Nanobody variants against an Enterobacteriaceae histidine kinase domain protein

The target was a histidine kinase dimerization/phospho-acceptor domain-containing protein from Enterobacteriaceae.

Target sequence: TIQRDLRETHALESKLRQAQKLEAIGRLAGGVAHDFNNILTVITGTIEILADAVAKQPQLAAITKMIDEAAGRGAELTQHLLAFARKQPLQPREIDIN

Starting nanobody, numbered sequentially along the chain: QVQLVESGGGLVQAGGSLTLSCVASGRTSSPNAYGWFRQAPGKEREFVAAIIKVDGYTNYADSVKGRFTISRDDAKNTVYLQMNSLKPEETAVYYCAAVRVVSGSYSSSSFSYWGQGTQVTVSS

Predicted starting complex, target first:
């Protein structure tokens, strides 16, 4: 009765602590993805300009294509981190303490 | 270097439905996000909807939520905007937009590639 109620309260608190830890990990992942995306935005934007400038130079065009593809793979990776961050929302739940 | 071509615009009566399509072409990798924007005469371009490639996450402007649906066909490199219960004030040129690096913001400055637009006219 009272012991059962206390056990249920401790279980809810443990679930809340676990949810809070996952939310913090998600916030960190989102922040890291944001920082990498700022870098990748500059890379993808500037390589597009360079690719246009060297379009008629086959060897340079091939090099710019390699850089563009690597940056694209980086952008996909950071999108997975952002998707993970979106799946870790935390909303505090009211705990019913007897 | 991504090219976007919209289609499906036209004249429709208020309360009606219309489906816009946007075909992406160009380099080998597809954009990581697509969006739809619209611009009425004398107004600024405004966000309508966006979809994220990796998990299909969608976001909508409050004014269209529940009536518009954005979707994507990966095999056809095509993004759709299903517009239901259209209102006369939604008359505008609708633009498809895309970006390779998703910032989480849905302003027009967050998108790198733009289509030429397709006219949607909703008669009262």
């Amino acid at each position: 009765t009272i012991q059962r109620d206390l056990r249920e309260t401790h279980a809810l608190e443990s679930k809340l602590r676990q949810a809070q830890k996952l939310e913090a990990i998600g916030r960190l992942a989102g922040g890291v993805a944001h920082d990498f995306n700022n870098i990748l935005t500059v890379i993808t934007g500037t390589i597009e300009i360079l690719a246009d400038a060297v379009a008629k130079q086959p060897q340079l065009a091939a090099i710019t294509k390699m850089i563009d593809e690597a940056a694209g793979r980086g952008a996909e990776l950071t999108q997975h981190l952002l998707a993970f961050a979106r799946k870790q929302p935390l909303q505090p739940r009211e705990i019913d303490i007897n | 270097q991504v090219q976007l071509v919209e289609s499906g615009g036209g004249l429709v009566q208020a309360g009606g439905s219309l489906t816009l399509s946007c075909v992406a072409s160009g380099r080998t990798s597809s954009p990581n996000a697509y969006g739809w924007f619209r611009q009425a005469p004398g107004k600024e371009r405004e966000f309508v909807a966006a979809i994220i490639k990796v998990d299909g996450y969608t976001n909508y402007a409050d004014s269209v939520k529940g009536r518009f649906t954005i979707s994507r066909d990966d095999a056809k490199n095509t993004v759709y905007l299903q517009m239901n219960s259209l209102k006369p004030e939604e008359t505008a040129v609708y633009y498809c937009a895309a970006v390779r690096v998703v910032s989480g913001s849905y302003s027009s400055s967050s998108f790198s590639y733009w289509g030429q637009g397709t006219q949607v006219t909703v008669s009262s």

All structures and effects on binding described here were predicted by computer, and none was measured in a laboratory.

Variant 1. The mutation R100N replaced a CDR3 arginine that lay against the target's Thr44 and engaged its Asp68 through a salt bridge and a hydrogen bond to the backbone. Predicted affinity fell, and the starting design remained the incumbent. The variant could not be placed reliably on the target. Asparagine is shorter and uncharged, so it probably gave up the link to Asp68 with nothing to compensate.

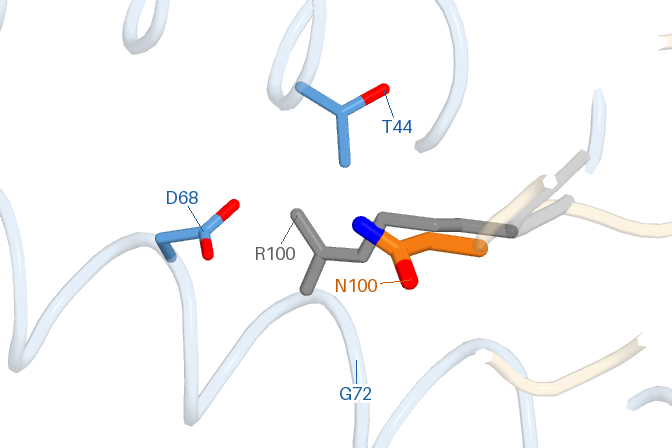
R100N near target Thr44, Asp68 and Gly72, with the old side chain gray, the new one orange and target residues blue. In every panel, a dashed line is a polar contact in that particular model; some don't hold up in repeat predictions, and the text doesn't count them.

Variant 2. R100N was paired with G104F, again removing the arginine that held target Asp68 and also replacing a CDR3 glycine that had no consistent contact. The pair was computed to be highly unfavorable and was dropped. No dependable binding mode emerged. In this loop, added aromatic bulk evidently did not make up for losing the arginine.

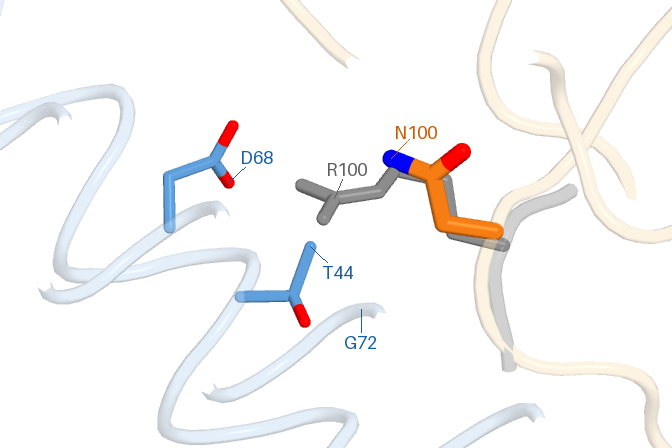
R100N shown with target Thr44, Asp68 and Gly72.

Variant 3. Y57R changed a CDR2 tyrosine that rested against the target's Arg86. The modelled interaction got weaker, so the starting design stayed. The position of the nanobody became uncertain. A tyrosine ring can lie favorably along an arginine side chain, whereas a second arginine would be expected to bring charge repulsion.

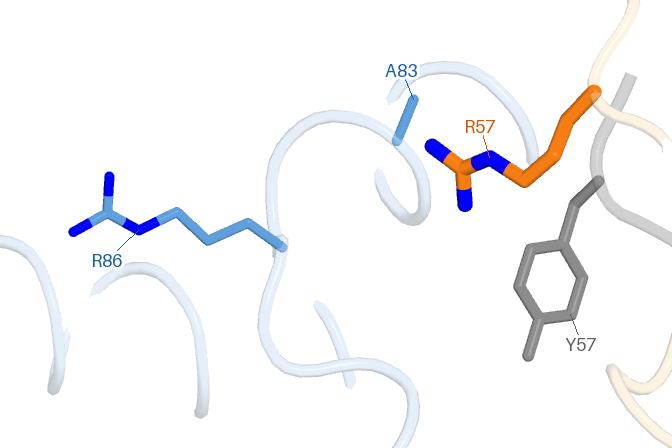
Y57R beside target Ala83 and Arg86.

Variant 4. R100N was combined with S103G in CDR3. Arg100 had been paired with target Asp68, while Ser103 had no lasting contact. Predicted affinity rose, and this variant became the incumbent. The nanobody shifted on the target, bringing Asn100 against Leu40 and letting Gly103 graze Ala29, Gly30, Ala33 and Leu82. The binder's Val101 exchanged its packing against target Asn37 for Ala33 and Phe36, and its Ile52 reached target Gln79. Binder Gln1 lost its hydrogen bond to target Asp52, and binder Asp55 left target Ala83. Compared with variant 1, the only difference was S103G, although that mutation was never tested with Arg100 present. Glycine's small size and flexibility probably let the loop settle closer to the helices.

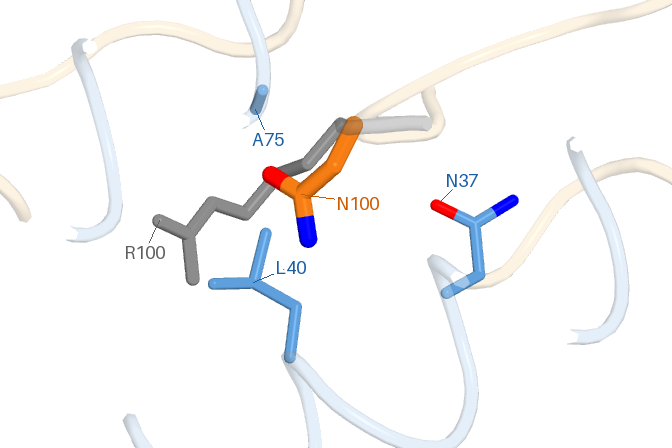
R100N with target Asn37, Leu40 and Ala75, the old binder superimposed on the new pose.

Variant 5. V101Y enlarged a CDR3 valine that nestled among the target's Ala33, Phe36, Ala75, Thr78 and Gln79, with its backbone hydrogen-bonded to target Asn37. The mutation was predicted to be very harmful and was not kept. The model found no convincing placement. The site seemed to suit a compact hydrophobic side chain, with too little room for a phenol ring.

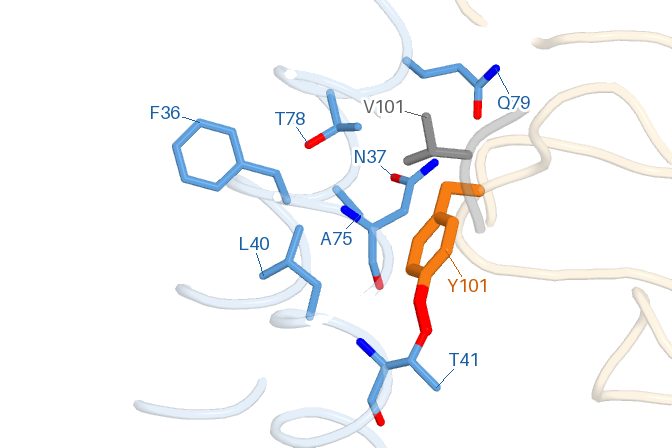
V101Y among target Phe36, Asn37, Leu40, Thr41, Ala75, Thr78 and Gln79.

Variant 6. V101W and G103Y put aromatic residues at the same enclosed valine and at the glycine that skimmed target Ala29, Gly30, Ala33 and Leu82. Predicted affinity fell sharply, leaving the incumbent in place. The complex had no well-defined arrangement. Either ring could have pushed CDR3 away from the helices, and their effects could not be separated.

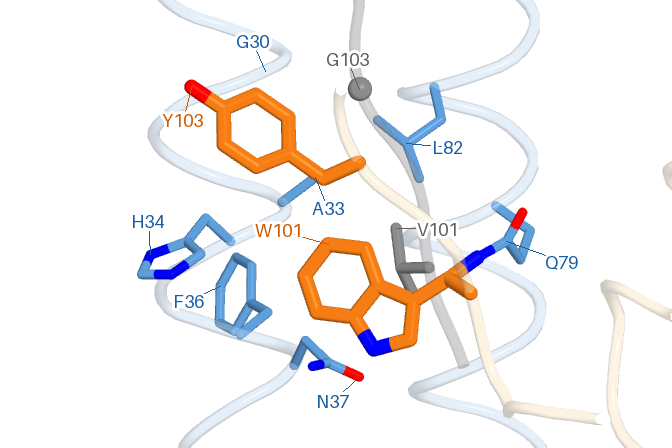
V101W and G103Y with target Gly30, Ala33, His34, Phe36, Asn37, Gln79 and Leu82.

Variant 7. G104F was made alone, at a glycine that now brushed the target's Gly26, Ala29 and Gly30. The modelled interaction got stronger, and the mutation was carried forward. Phe104 covered target Ile25, Gly26, Ala29, Leu82, Ala85 and Arg86, a largely nonpolar patch whose small residues leave space for a ring. This sequence differed from variant 2 only by Gly103, which suggested that the phenylalanine needed the neighboring glycine to reach the patch.

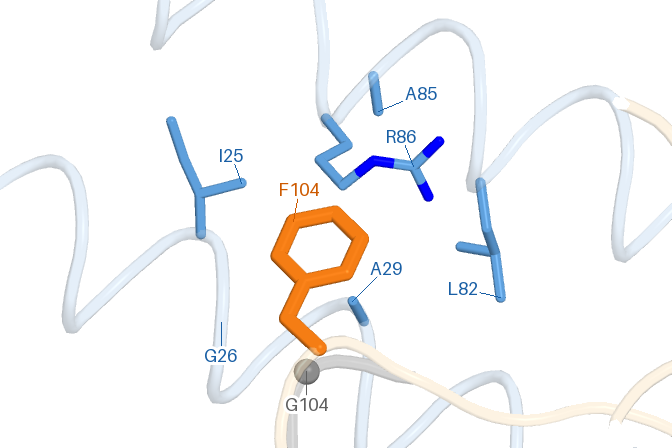
G104F with target Ile25, Gly26, Ala29, Leu82, Ala85 and Arg86.

Variant 8. Y57F removed the hydroxyl from the tyrosine lying against target Arg86, and V102F enlarged a CDR3 valine whose backbone hydrogen-bonded to target Gln79. Together they were computed to be strongly unfavorable, and neither was retained. No trustworthy pose was obtained. A ring at position 102 may have disturbed the close approach of the backbone, but a cost from the missing hydroxyl could not be excluded.

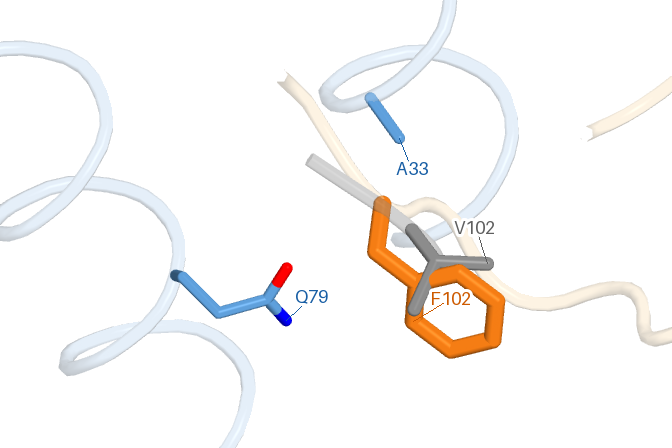
V102F near target Ala33 and Gln79, with the variant overlaid on the earlier design's pose.

Variant 9. V101E and G103P altered the valine seated by target Phe36 and the glycine lightly touching target Ala29, Gly30 and Ala33. A large fall in predicted affinity ruled out the pair. The binding mode was unresolved. Glutamate would put a charge into a mostly nonpolar site and proline would restrict the backbone, so either could have been responsible.

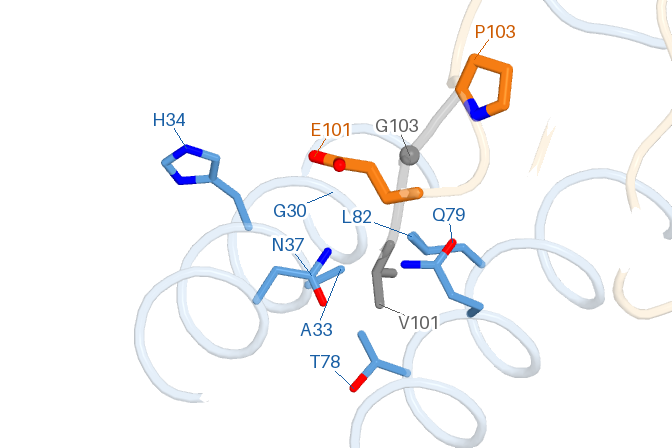
V101E and G103P with target Gly30, Ala33, His34, Asn37, Thr78, Gln79 and Leu82.

Variant 10. I52L changed the branching of a CDR2 residue touching target Gln79, while F104L replaced the ring spread over the patch around target Ile25 and Leu82. The modelled interaction got much weaker, and variant 7 remained the incumbent. The nanobody could not be positioned with confidence. Both mutations preserved hydrophobic character, so shape may have mattered at one or both sites.

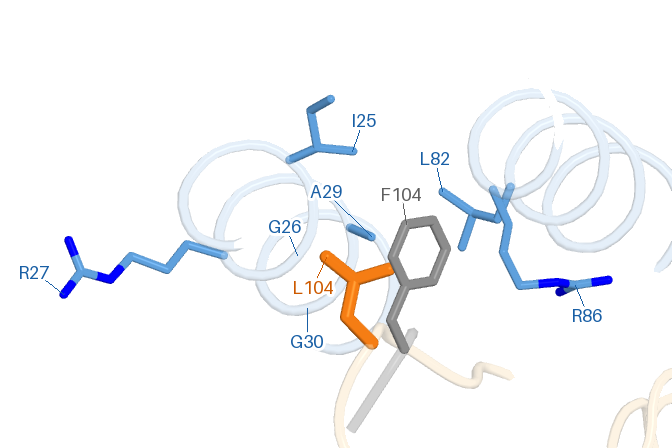
F104L with target Ile25, Gly26, Arg27, Ala29, Gly30, Leu82 and Arg86, the variant overlaid on the earlier design's pose.

Variant 11. R27K and S29F were both in CDR1, where Arg27 only grazed target Asp68 and Ser29 lightly touched target Asp68 and Gly72. The pair was predicted to be helpful and became part of the incumbent. Lys27 formed a salt bridge with target Asp52. Phe29 lay across target Leu40, Thr44, Asp68, Ala71, Gly72 and Ala75, with a backbone hydrogen bond to Asp68. The binder's Gln1 and Thr28 also gained contact with target Glu48. Filling a shallow surface with a ring was a plausible source of the gain, though this variant alone could not divide the credit.

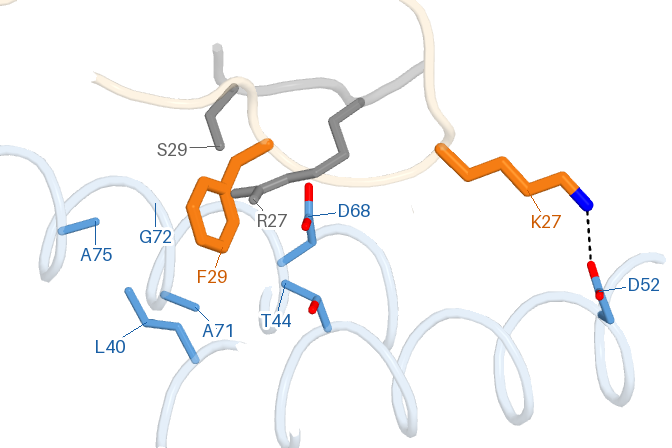
S29F and R27K with target Leu40, Thr44, Asp52, Asp68, Ala71, Gly72 and Ala75.

Variant 12. F104G restored the original glycine in place of the ring contacting target Ile25, Gly26, Ala29, Leu82, Ala85 and Arg86. Predicted affinity fell, so Phe104 was retained. The glycine made no persistent contact, and a new contact between binder Val54 and target His80 was evidently not enough to compensate. This agreed with variant 7 in pointing to the value of covering that patch.

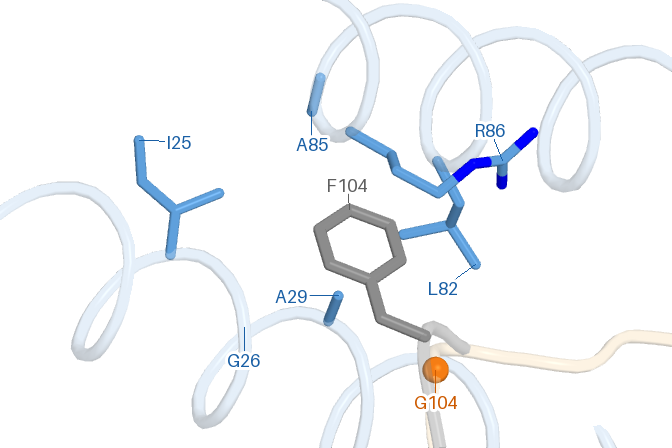
F104G with target Ile25, Gly26, Ala29, Leu82, Ala85 and Arg86.

Variant 13. N32I in CDR1 and I52G in CDR2 changed residues that both leaned against the target's Gln79. The combination was predicted to be severely harmful and was discarded. It yielded no reliable complex. Losing a polar side chain at 32, opening a gap at 52, or both, may have spoiled the fit around the glutamine.

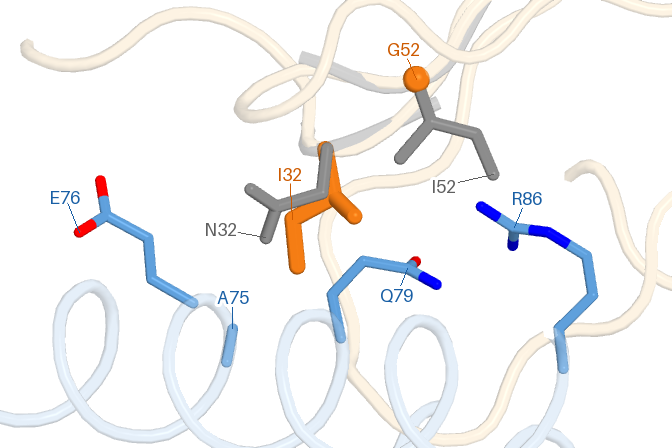
N32I and I52G with target Ala75, Glu76, Gln79 and Arg86, the variant overlaid on the earlier design's pose.

Variant 14. K27R returned the CDR1 lysine paired with target Asp52 to arginine. The mutation was predicted to be harmless, with essentially no change, and the incumbent kept Lys27. Arginine formed the same salt bridge, although binder Val101 lost contact with target Phe36. Either positive residue therefore seemed adequate, which pointed to S29F as the main source of the gain in variant 11.

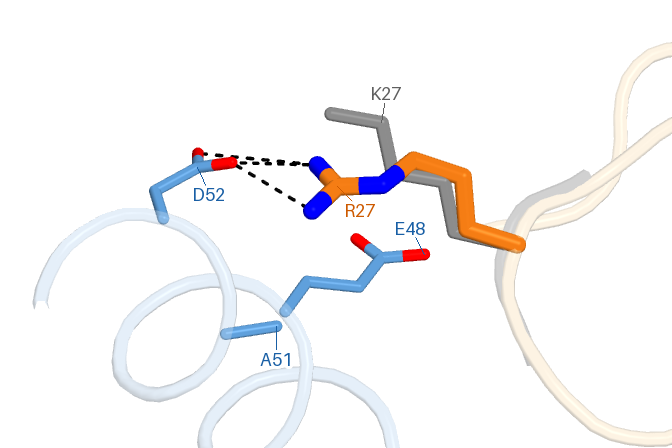
K27R beside target Glu48, Ala51 and Asp52.

Variant 15. T28I replaced a CDR1 threonine touching target Thr44 and Glu48, and D55L replaced a CDR2 aspartate salt-bridged to target Arg86 and Lys87. Predicted affinity dropped steeply, and both mutations were left behind. The model did not settle on a clear pose. Leucine cannot pair with those positive charges, which was a likely cost, but isoleucine beside the glutamate may also have contributed.

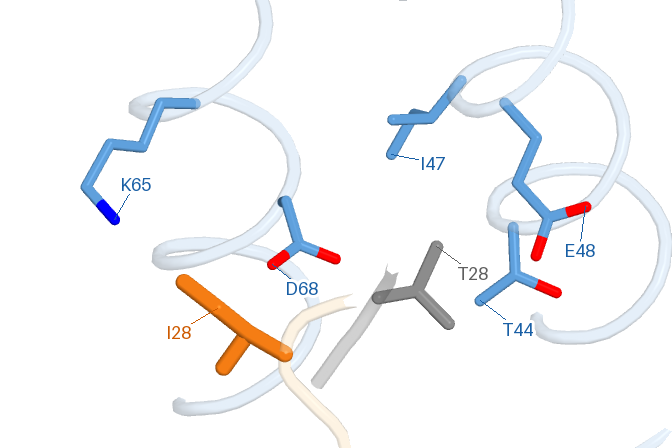
T28I with target Thr44, Ile47, Glu48, Lys65 and Asp68, the variant overlaid on the earlier design's pose.

Variant 16. V102Y changed only the valine whose backbone bonded to target Gln79. It was computed to be very unfavorable, and the incumbent stood. Placement on the target was uncertain. As with the phenylalanine in variant 8, an aromatic side chain probably did not fit where the loop ran close to the helix.

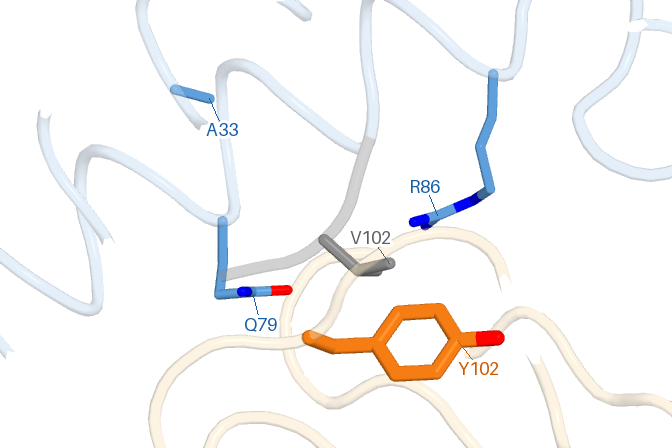
V102Y near target Ala33, Gln79 and Arg86.

Variant 17. Y57R was combined with N100T, changing the tyrosine against target Arg86 and the asparagine against target Leu40. The modelled interaction got far weaker, so neither mutation was adopted. Thr100 still touched Leu40. Arg57 still touched Arg86, but now placed like charges close together, and binder Asp55 lost its salt bridge to that residue. Binder Val101 also lost target Phe36. Repulsion was the likelier cause, consistent with variant 3, although N100T was not tested alone.

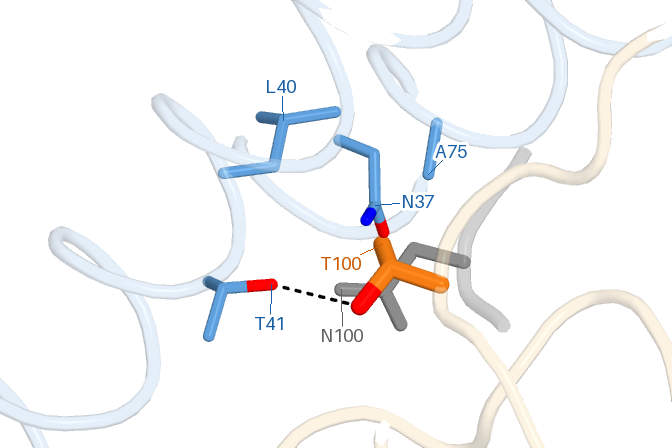
N100T with target Asn37, Leu40, Thr41 and Ala75.

Variant 18. D55R reversed the charge of the aspartate paired with the target's Arg86 and Lys87. Predicted affinity fell greatly, and Asp55 stayed. No credible binding mode was found. Attraction had presumably turned into repulsion, and together with variant 15 the result suggested that this basic patch called for an acidic partner.

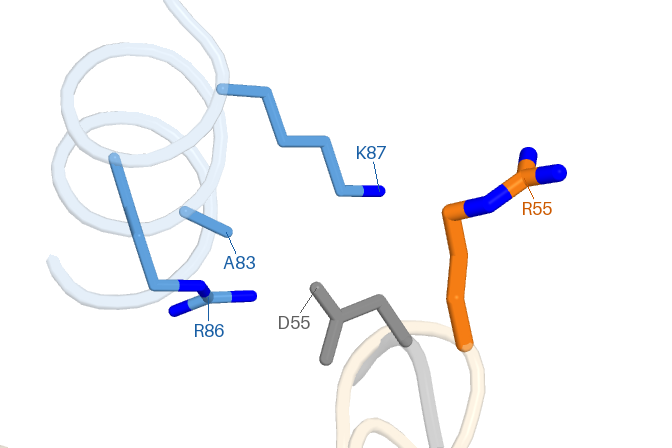
D55R with target Ala83, Arg86 and Lys87, the variant overlaid on the earlier design's pose.

Variant 19. T28P and N100G replaced the threonine against target Thr44 and Glu48 and the asparagine against target Leu40. The pair was predicted to be harmful and was not carried forward. Pro28 contacted target Asp68 instead, while Gly100 only skimmed target Asn37, Leu40, Ala75 and Gln79. Binder Val101 gained target Thr78, but Gln1 lost its hydrogen bond to target Thr44, Lys27 its salt bridge to target Asp52, and Phe29 its backbone bond to target Asp68. Proline may have reshaped CDR1, though reduced packing at position 100 could also have mattered.

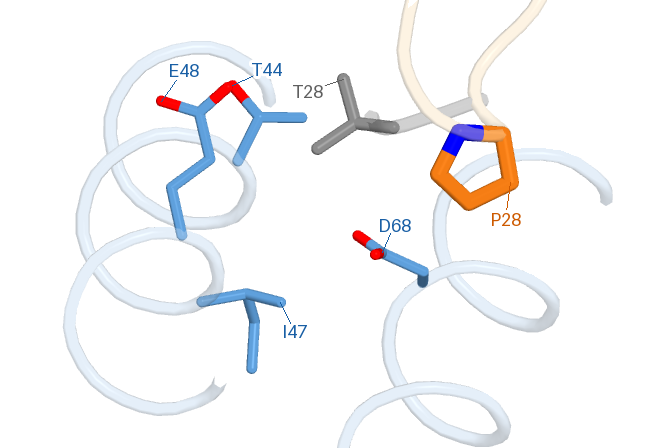
T28P with target Thr44, Ile47, Glu48 and Asp68.

The best design overall was variant 11, carrying R27K, S29F, R100N, S103G and G104F. Its predicted affinity was far above that of the starting nanobody, and its interface was modelled with confidence.

Final sequence: QVQLVESGGGLVQAGGSLTLSCVASGKTFSPNAYGWFRQAPGKEREFVAAIIKVDGYTNYADSVKGRFTISRDDAKNTVYLQMNSLKPEETAVYYCAAVNVVGFSYSSSSFSYWGQGTQVTVSS

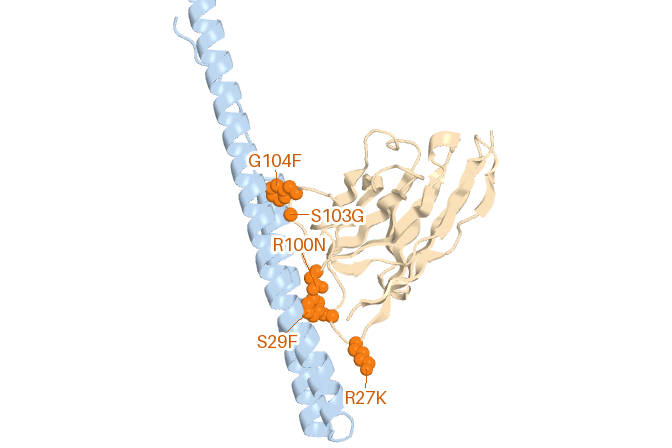
The whole final complex, with the target pale blue, the binder pale orange and side chains that differ from the start as orange spheres.

The predictions favored a binder that covered the target's shallow, mostly nonpolar patches with aromatic rings: Phe29 over the surface around target Leu40, Ala71 and Gly72, and Phe104 over that around target Ile25, Ala29 and Leu82. Between them, they favored a compact CDR3, with Val101 seated by target Ala33 and Phe36, the backbone at 101 and 102 bonded to target Asn37 and Gln79, and glycine at 103. Asn100 and Phe104 appeared in improved designs only alongside that glycine. The binder's Asn32, Ile52 and Val54 also surrounded target Gln79, though their individual contributions were not established.

At the edges, the predictions favored complementary charge and polar contact: Asp55 facing target Arg86 and Lys87, Tyr57 against Arg86, lysine or arginine at 27 facing target Asp52, and Gln1 and Thr28 by target Thr44 and Glu48. They argued against aromatic bulk at 101 or 102, positive charge at 55 or 57, and removing the ring at 104. On the less certain evidence of paired mutations, they also disfavored charge at 101, tyrosine or proline at 103, and isoleucine or proline at 28.